# Redesigning an antibody against a Spo0E-like protein

The target was the Spo0E-like sporulation regulatory protein from Sinobaca.

Target sequence: MSTPIHTKEQHLDYLQKQFGLIQQMVSGLPSDQADIEDLERLEKMLDNLMIKIQQFKPDWKEQGES

Starting antibody Fv, numbered sequentially along each chain: VH: EVQLQESGPSLVKPSQTLSLTCSVTGDSVTSGDWNWIRKFPGNKLEYMGYISYDGTAYYNPSLESRISITRDTSKNQYYLQLNSVTTEDTATYFCARIIILRGETYWGQGTTLTVSS VL: QAVVTQESALTTSPGETVTLTCRSSTGAVDDLLYVNWVQEKPDHLFTGLIGGMGARNPGVPARFSGSLIGDKAALTITGAQTEDEAIYFCALLLPYTAVFGGGTKLTVL

Here is the predicted structure of the unmutated complex.
Amino acid sequence: MSTPIHTKEQHLDYLQKQFGLIQQMVSGLPSDQADIEDLERLEKMLDNLMIKIQQFKPDWKEQGES
Amino acid sequence: EVQLQESGPSLVKPSQTLSLTCSVTGDSVTSGDWNWIRKFPGNKLEYMGYISYDGTAYYNPSLESRISITRDTSKNQYYLQLNSVTTEDTATYFCARIIILRGETYWGQGTTLTVSS
Amino acid sequence: QAVVTQESALTTSPGETVTLTCRSSTGAVDDLLYVNWVQEKPDHLFTGLIGGMGARNPGVPARFSGSLIGDKAALTITGAQTEDEAIYFCALLLPYTAVFGGGTKLTVL
């Protein structure tokens, strides 16, 4: 089954939503009860975001590359 | 553990302003984000908005012209005001603490408000 | 504006596995980061179940899990119990707001 190809505009919209939600996730933590597990959750989210960015790279290179 | 309790009138006339209070215990309203959600007859939920740790409020665009969320940090309370109500604003109103990163939500028990002449 | 669609009702039996789905009108649900599930029991008793990345709220039994199935979000109850009879709402998070589904009434007989 093939995966739909996303445009650069759709990829940038995805990134904007992700960064907005990440900011909310940090602002929403209880400051006196935040712990190392919260940092580990944030780290996992950032790892997933990095995976998405790596998936976007080939799509952005496809035009004009040898 | 954080607990939330709604209070306010149960009946408001059309065109008036709905005003509700959420009293918070177990955490400070200056920490994190504090939400209002309502449930209409027929089981439809609507996210209304929230006030963040720094006092900045964010609103559902569909309500932005009529809604105000404020707080009083000395009382550890936050408030909902909805202007120019109609019978379509009849609902059960909930305050809620949503901690997105943890996947945790804490809800008040809700208060039913009827808009009727 | 996005419309989030859920099954209006499902019926299951104790011990069975049941899956509830959550679909967005604006496109595929392709990231669990956006997905939250809440349970409503009688007298407006709302309990958070599953948050971003499939995280269970404290105290939520392990039989509840969140996942992606195709282009939809899914809540699976593995080994349903009679106390799981409730209305289940999904919420799709957007920056600074959220869109709720219409809720699925789960009956356990």

All structures and binding effects described here were computed, not measured.

## The heavy loops and neighboring light CDR3

The first variant carried heavy G26N/D33E/L101V. G26 had grazed target Q33, D33 had hydrogen-bonded to target S27, and L101 had nestled among target M25, L29, D38, R41 and L42. Upon these substitutions, the complex was predicted to form far less readily. No reliable binding arrangement emerged. Shortening the leucine may have left a largely hydrophobic patch unfilled, though its effect was not isolated.

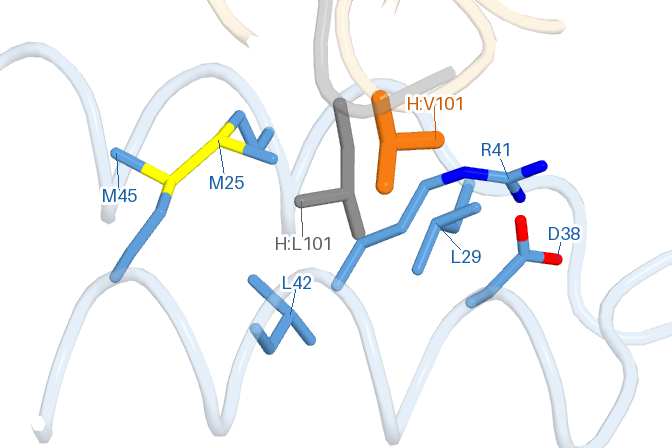
Heavy L101V near target M25, L29 and L42, with the old side chain gray, the new one orange and target residues blue. Only one of the repeated predictions is pictured each time, with dashes for its possible hydrogen bonds; the description keeps to bonds found in a majority of the models.

Heavy G26F/I99L again replaced the glycine near target Q33, along with an isoleucine resting on target P30. The pair was predicted to weaken binding greatly. The antibody could not be placed with confidence, leaving no contacts to explain the loss.

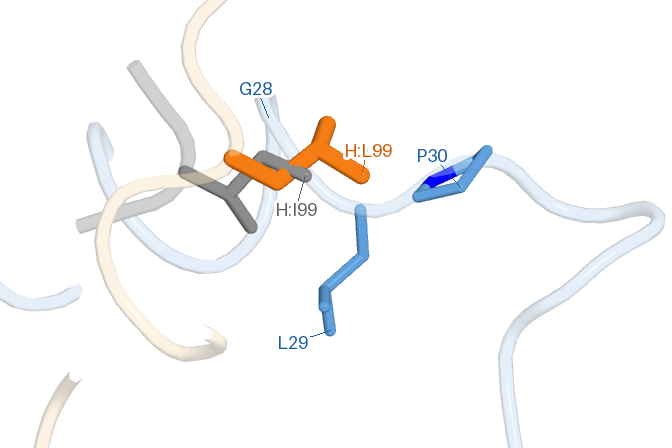
Heavy I99L beside target G28, L29 and P30.

Heavy Y50T with light P95Y changed a tyrosine brushing target Q24 and a proline lying against target K17. The computed effect on binding was essentially null, so the starting antibody remained the working design. T50 made no lasting contact, while Y95 met target G20 and hydrogen-bonded to target Q23. Gains and losses may have balanced.

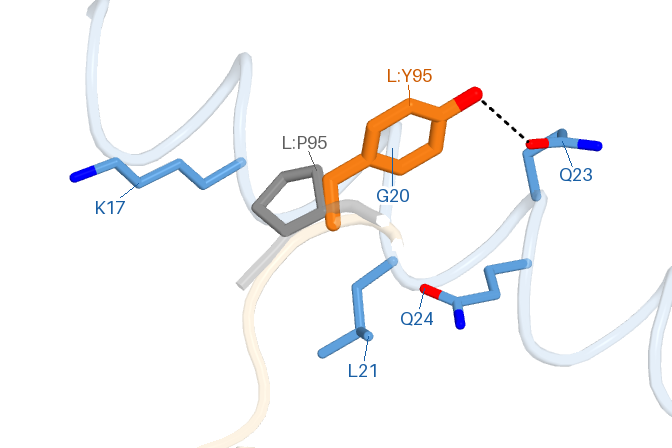
Light P95Y near target K17, G20 and Q23.

Heavy Y53R/I99R came with light L94T. Y53 had leaned on target S27 and I99 on target P30, while L94 had skimmed target L21 and Q24. For predicted binding, the combination was highly detrimental. No dependable complex was obtained; one possibility is that arginine's charge was poorly accommodated beside the nonpolar proline.

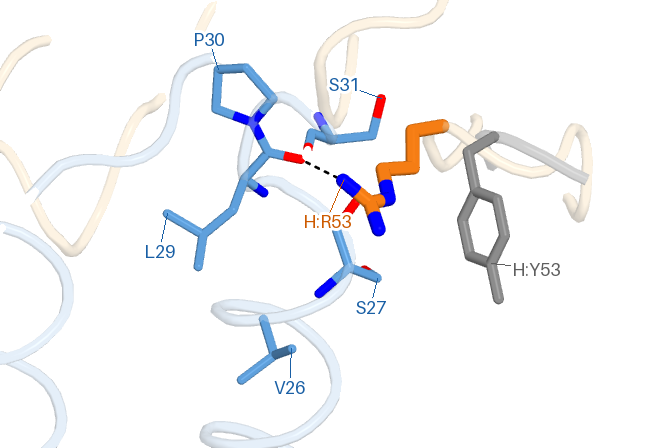
Heavy Y53R near target S27, L29 and P30.

Heavy Y53F/R102Q altered the tyrosine on target S27 and a CDR3 arginine. R102 had covered target P30, hydrogen-bonded to the target Q33 backbone and formed a salt bridge with target D38, despite the like charge of target R41 nearby. These substitutions yielded a far looser predicted binder, with no trustworthy pose. Glutamine cannot form that salt bridge, which was a plausible cause.

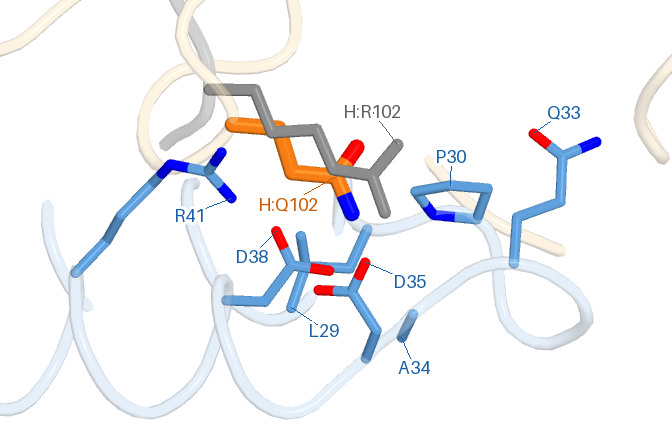
Heavy R102Q, laid onto the earlier design's pose, near target P30, Q33, D38 and R41.

## Light CDR2 and the target's Q24–G28 stretch

Light A55D/Y96H replaced an alanine with no stable contact and a tyrosine that both lay against target Q24 and bonded to it through its own backbone. With this pair, the complex was predicted to form more readily, and the variant became the working design. H96 kept the backbone hydrogen bond, D55 just reached target R41, and heavy D33 lost its bond to target S27. Placing an acid near a positively charged surface may have helped, but the contacts gave no clear explanation.

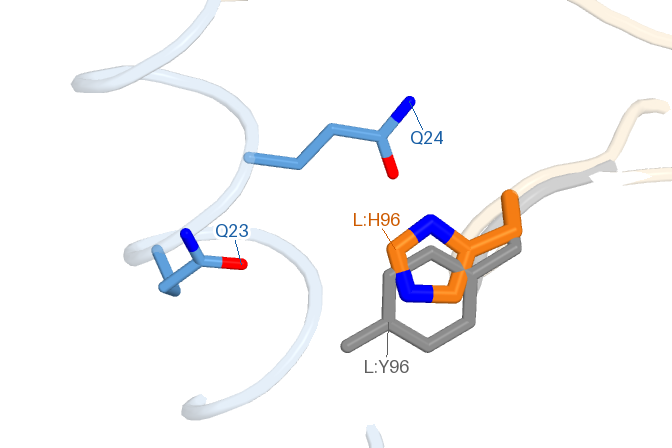
Light Y96H beside target Q23 and Q24.

Heavy D33E was paired with light N57A. The aspartate now only skirted target Q24, S27 and G28, and the asparagine had no persistent partner. The pair strengthened predicted binding and was carried forward. E33 hydrogen-bonded to target S27 and pressed against target G28, suggesting that glutamate's extra reach was useful, although N57A may also have contributed.

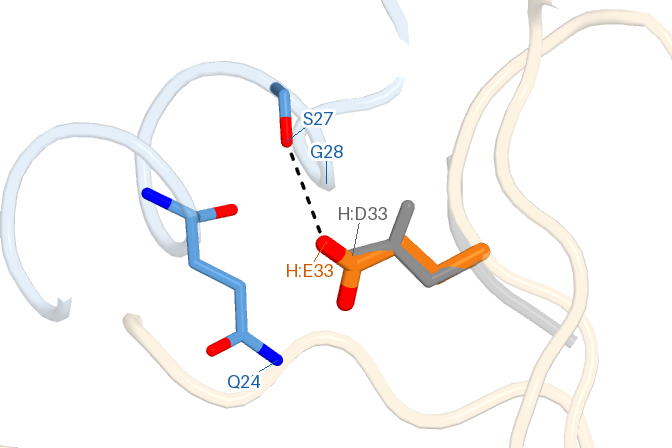
Heavy D33E facing target Q24, S27 and G28.

## Heavy CDR3 and the surface around target M25 and P30

Heavy L101V returned alongside light L93T. L101 still sat among target M25, L29, D38, R41 and L42, whereas L93 only brushed target L21 and M25. The modelled effect on binding was unfavorable. T93 settled against target L21, but V101 retained only target M25 and R41. Valine was probably too short to span the patch.

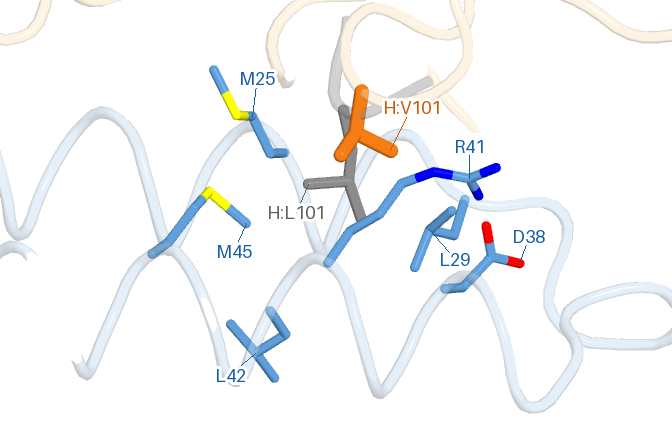
Heavy L101V among target M25, L29, D38, R41 and L42.

Heavy G32Y/I99L was combined with light L33N/L94I. I99 had rested on target P30; the others had made glancing contacts, G32 with target S27–L29, L33 with target Y14 and N48, and L94 with target L21 and Q24. For binding, this set was predicted to be detrimental. Y32 engaged target P30 and Q33, L99 and N33 had no firm contacts, and I94 behaved as before. Heavy I100 also left target Q24 and M25, hinting that CDR3 had been nudged away.

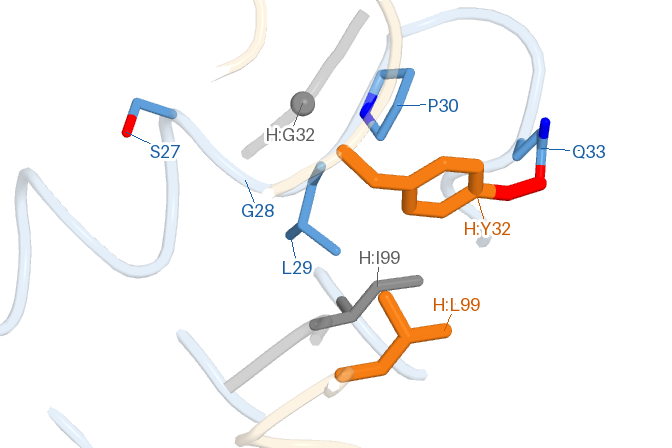
Heavy G32Y/I99L around target G28, P30 and Q33.

Heavy L101S with light D55W replaced the leucine in the target's M25 patch and an aspartate that had by then formed a salt bridge with target K44. The result was a looser predicted binder. S101 held only target M25, and W55 lay across target R41 and K44 without pairing their charges. Either the reduced hydrophobic cover or the missing salt bridge could have been responsible.

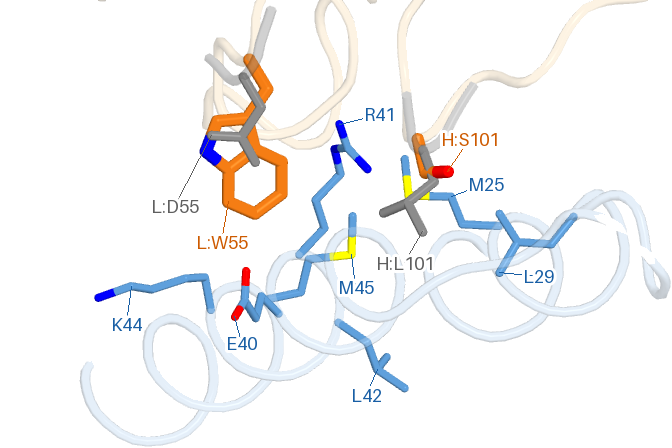
Heavy L101S and light D55W near target M25, R41 and K44.

Heavy L101G/R102S changed that leucine together with the arginine contacting target P30, Q33, D38 and R41. Upon this change, the complex was expected to form much less readily. Both new residues merely grazed target R41, and the antibody shifted on the target. The original side chains therefore seemed to anchor its position.

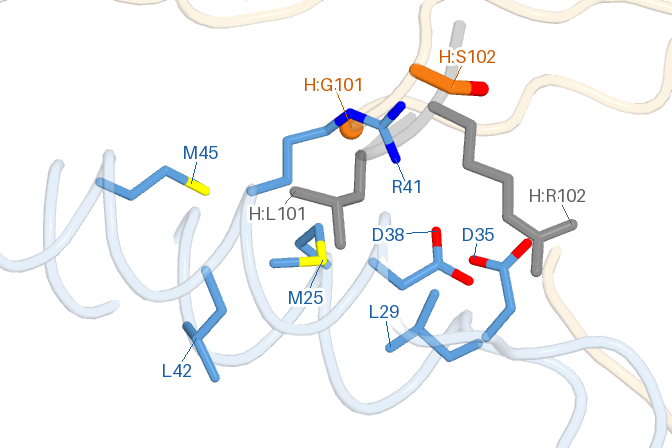
Heavy L101G/R102S near target M25, L29, D38 and R41.

## The CDR1 loops and their neighbors

Heavy S31D/E33D accompanied light Y34Q. Heavy S31 had skimmed target L29–S31, E33 had engaged target S27 and G28, and Y34 had bonded to target Q18 while covering target L21, M25 and M45. Predicted binding was left about unchanged, and the working design stood. Heavy D33 and light Q34 kept only faint contacts, but heavy D31 hydrogen-bonded to target S31 and light D31 to target Y14 and N48, perhaps compensating.

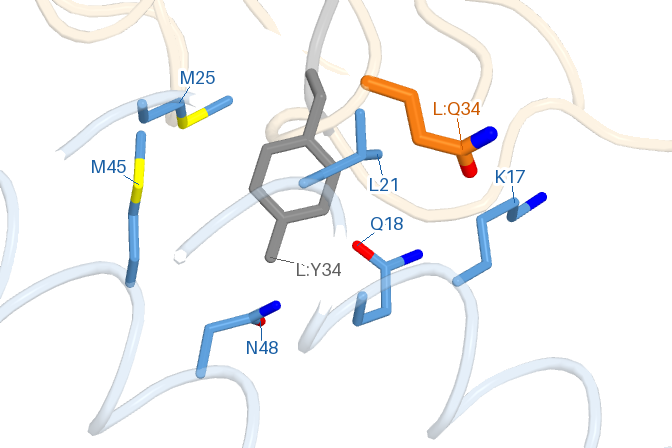
Light Y34Q near target Q18, L21, M25 and M45.

Heavy G32V/E33H/Y53K came with light L94I. G32 had hovered by target S27–L29, E33 had bonded to target S27, Y53 had leaned on the same serine, and L94 had brushed target L21 and Q24. The predicted effect on binding was favorable, making this the working design. V32 reached target P30, H33 hydrogen-bonded to the side chain and backbone of target S27, and K53 bonded to the target backbone at S27 and L29. Since I94 changed little, the gain probably came from the heavy substitutions jointly gripping the end of the target helix, where backbone carbonyls are often free to accept hydrogen bonds.

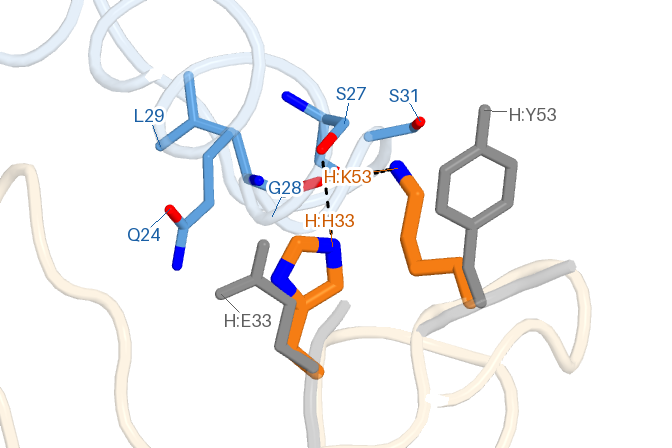
Heavy E33H/Y53K around target Q24, S27, G28 and L29.

In heavy V32M/R97N/I99H with light P95V, the old V32 and I99 had both rested on target P30, R97 had grazed target P30 and Q33, and P95 had covered target K17, G20 and L21. For computed binding, the set was detrimental. H99 and V95 preserved their predecessors' contacts, but M32 left target P30 and N97 found no regular partner. A poorer fit around that proline was one possible cause.

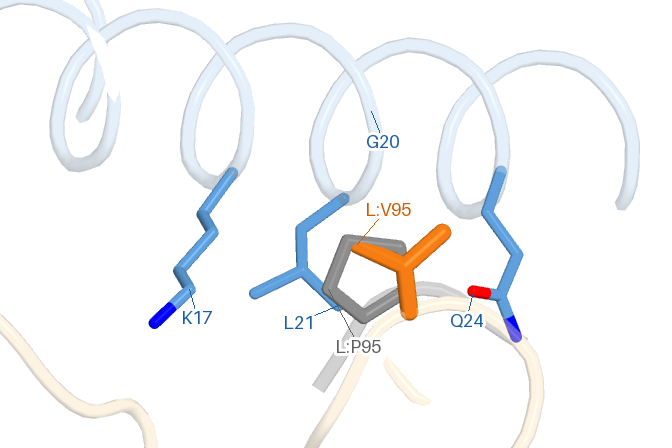
Light P95V against target K17, G20 and L21.

## Along the target helix from D38 to K52

Heavy V32T/Y50I/R102E was joined by light D55Y. V32 had contacted target P30 and Y50 target Q24, while R102 and D55 had formed salt bridges with target D38 and K44, respectively. These substitutions yielded a much looser binder in the prediction. Both bridges vanished, and E102 placed a negative charge beside target D38, a repulsion that likely contributed. T32 bonded to the target G28 backbone, I50 scarcely reached target Q24, and Y55 lay on target R41.

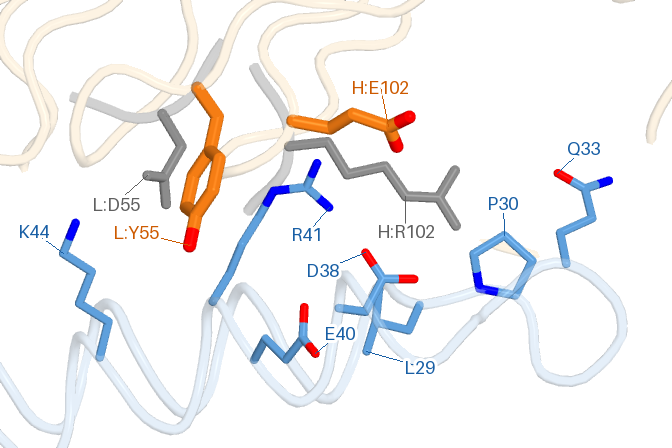
Heavy R102E and light D55Y near target D38, R41 and K44.

Heavy S31G with light D30N replaced a serine skirting target L29 and P30 and an aspartate that touched target Y14 and formed a salt bridge with target K52. Upon these substitutions, the modelled complex formed less readily. G31 made the same faint contacts as serine, whereas N30 disengaged, and light D31 lost a salt bridge with target K17. Weaker charge pairing was a reasonable inference.

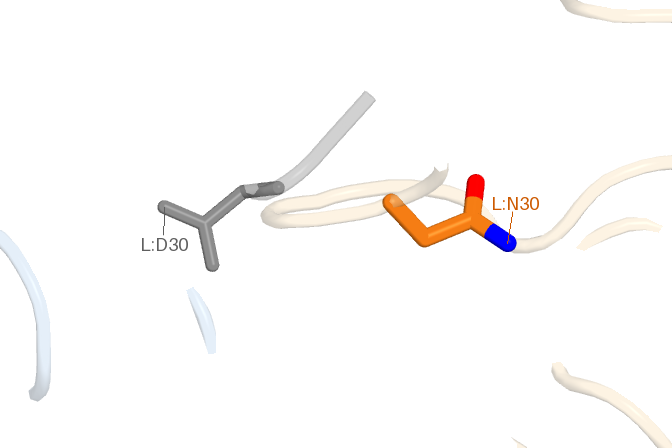
Light D30N, with the old binder laid onto the new pose and no target residue close enough to draw.

Heavy R102M with light H96L exchanged the arginine paired with target D38 and the histidine whose backbone bonded to target Q24. The pair was predicted to weaken binding sharply. L96 kept the backbone bond, and M102 fitted against target L29, P30, Q33 and D38 but made neither the salt bridge nor the hydrogen bond. Filling the space was apparently no replacement for arginine's polar interactions.

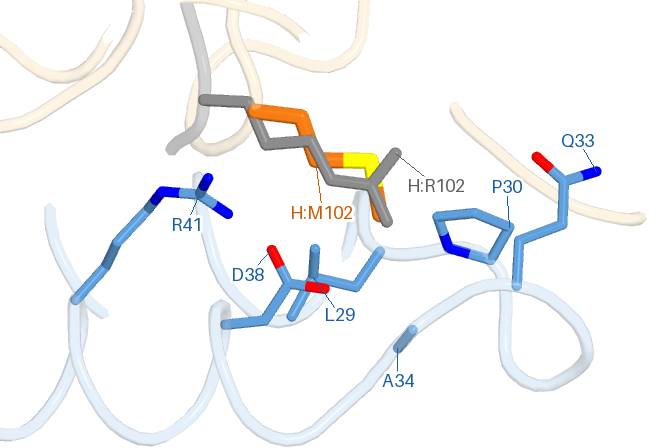
Heavy R102M among target L29, P30, Q33 and D38.

Light L33I/Y34N/L93W changed two lightly engaged leucines, L33 near target N48 and L93 near target L21 and M25, plus the tyrosine contacting target Q18, L21 and M45. The predicted effect on binding was favorable, and the variant was kept. I33 settled among target Q18, M45, N48 and L49, W93 covered target L21, and N34 made only marginal contact. Light D31 also gained a hydrogen bond to target Y14. The smaller residue at light 34 may have made room for its hydrophobic neighbors, though none of these substitutions was tested alone.

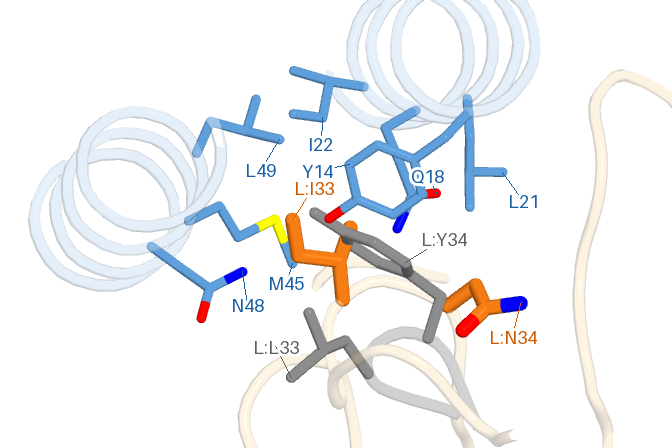
Light L33I/Y34N, with the old binder laid onto the new pose, near target Q18, L21, M45, N48 and L49.

## The whole interface

That variant was the best overall, with far better predicted binding than the starting antibody and a confidently modelled interface. It carried heavy G32V/D33H/Y53K and light L33I/Y34N/A55D/N57A/L93W/L94I/Y96H.

Final sequences: VH: EVQLQESGPSLVKPSQTLSLTCSVTGDSVTSVHWNWIRKFPGNKLEYMGYISKDGTAYYNPSLESRISITRDTSKNQYYLQLNSVTTEDTATYFCARIIILRGETYWGQGTTLTVSS VL: QAVVTQESALTTSPGETVTLTCRSSTGAVDDLINVNWVQEKPDHLFTGLIGGMGDRAPGVPARFSGSLIGDKAALTITGAQTEDEAIYFCALWIPHTAVFGGGTKLTVL

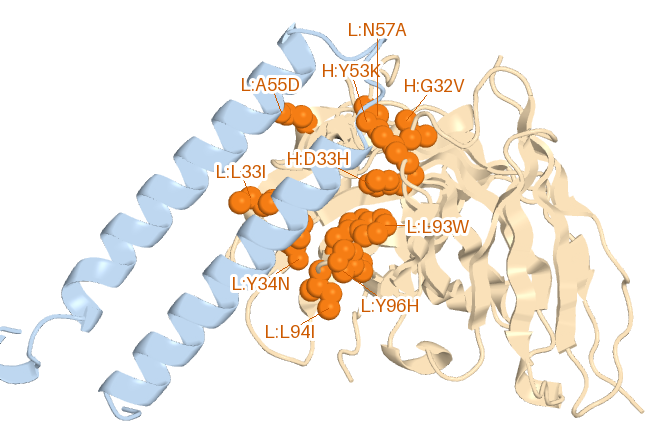
The final complex, with the target pale blue, the binder pale orange and side chains that differ from the start as orange spheres.

The predictions favored a heavy CDR3 anchor, with leucine at 101 spanning the patch around target M25 and L29 and arginine at 102 pairing with target D38. Every variant that replaced either fared worse, although each carried more than one substitution. Around target S27–P30, they favored a compact hydrophobic residue at heavy 32 together with hydrogen-bond donors, histidine and lysine, at heavy 33 and 53.

On the light chain, the predictions favored hydrophobic side chains at 33, facing target M45 and L49, and at 93, facing target L21, combined with a smaller residue at 34. Acids suited light 30 and 31 near target K52 and Y14, and light 55 opposite target K44. Light 96 bonded through its backbone with every side chain tried.

The predictions argued against shortening heavy 101, neutralizing or reversing the charge at heavy 102, and removing the acids at light 30 or 55. They also gave reason to avoid replacing heavy I99 or placing a long or bulky side chain at heavy 32, where the antibody met target P30.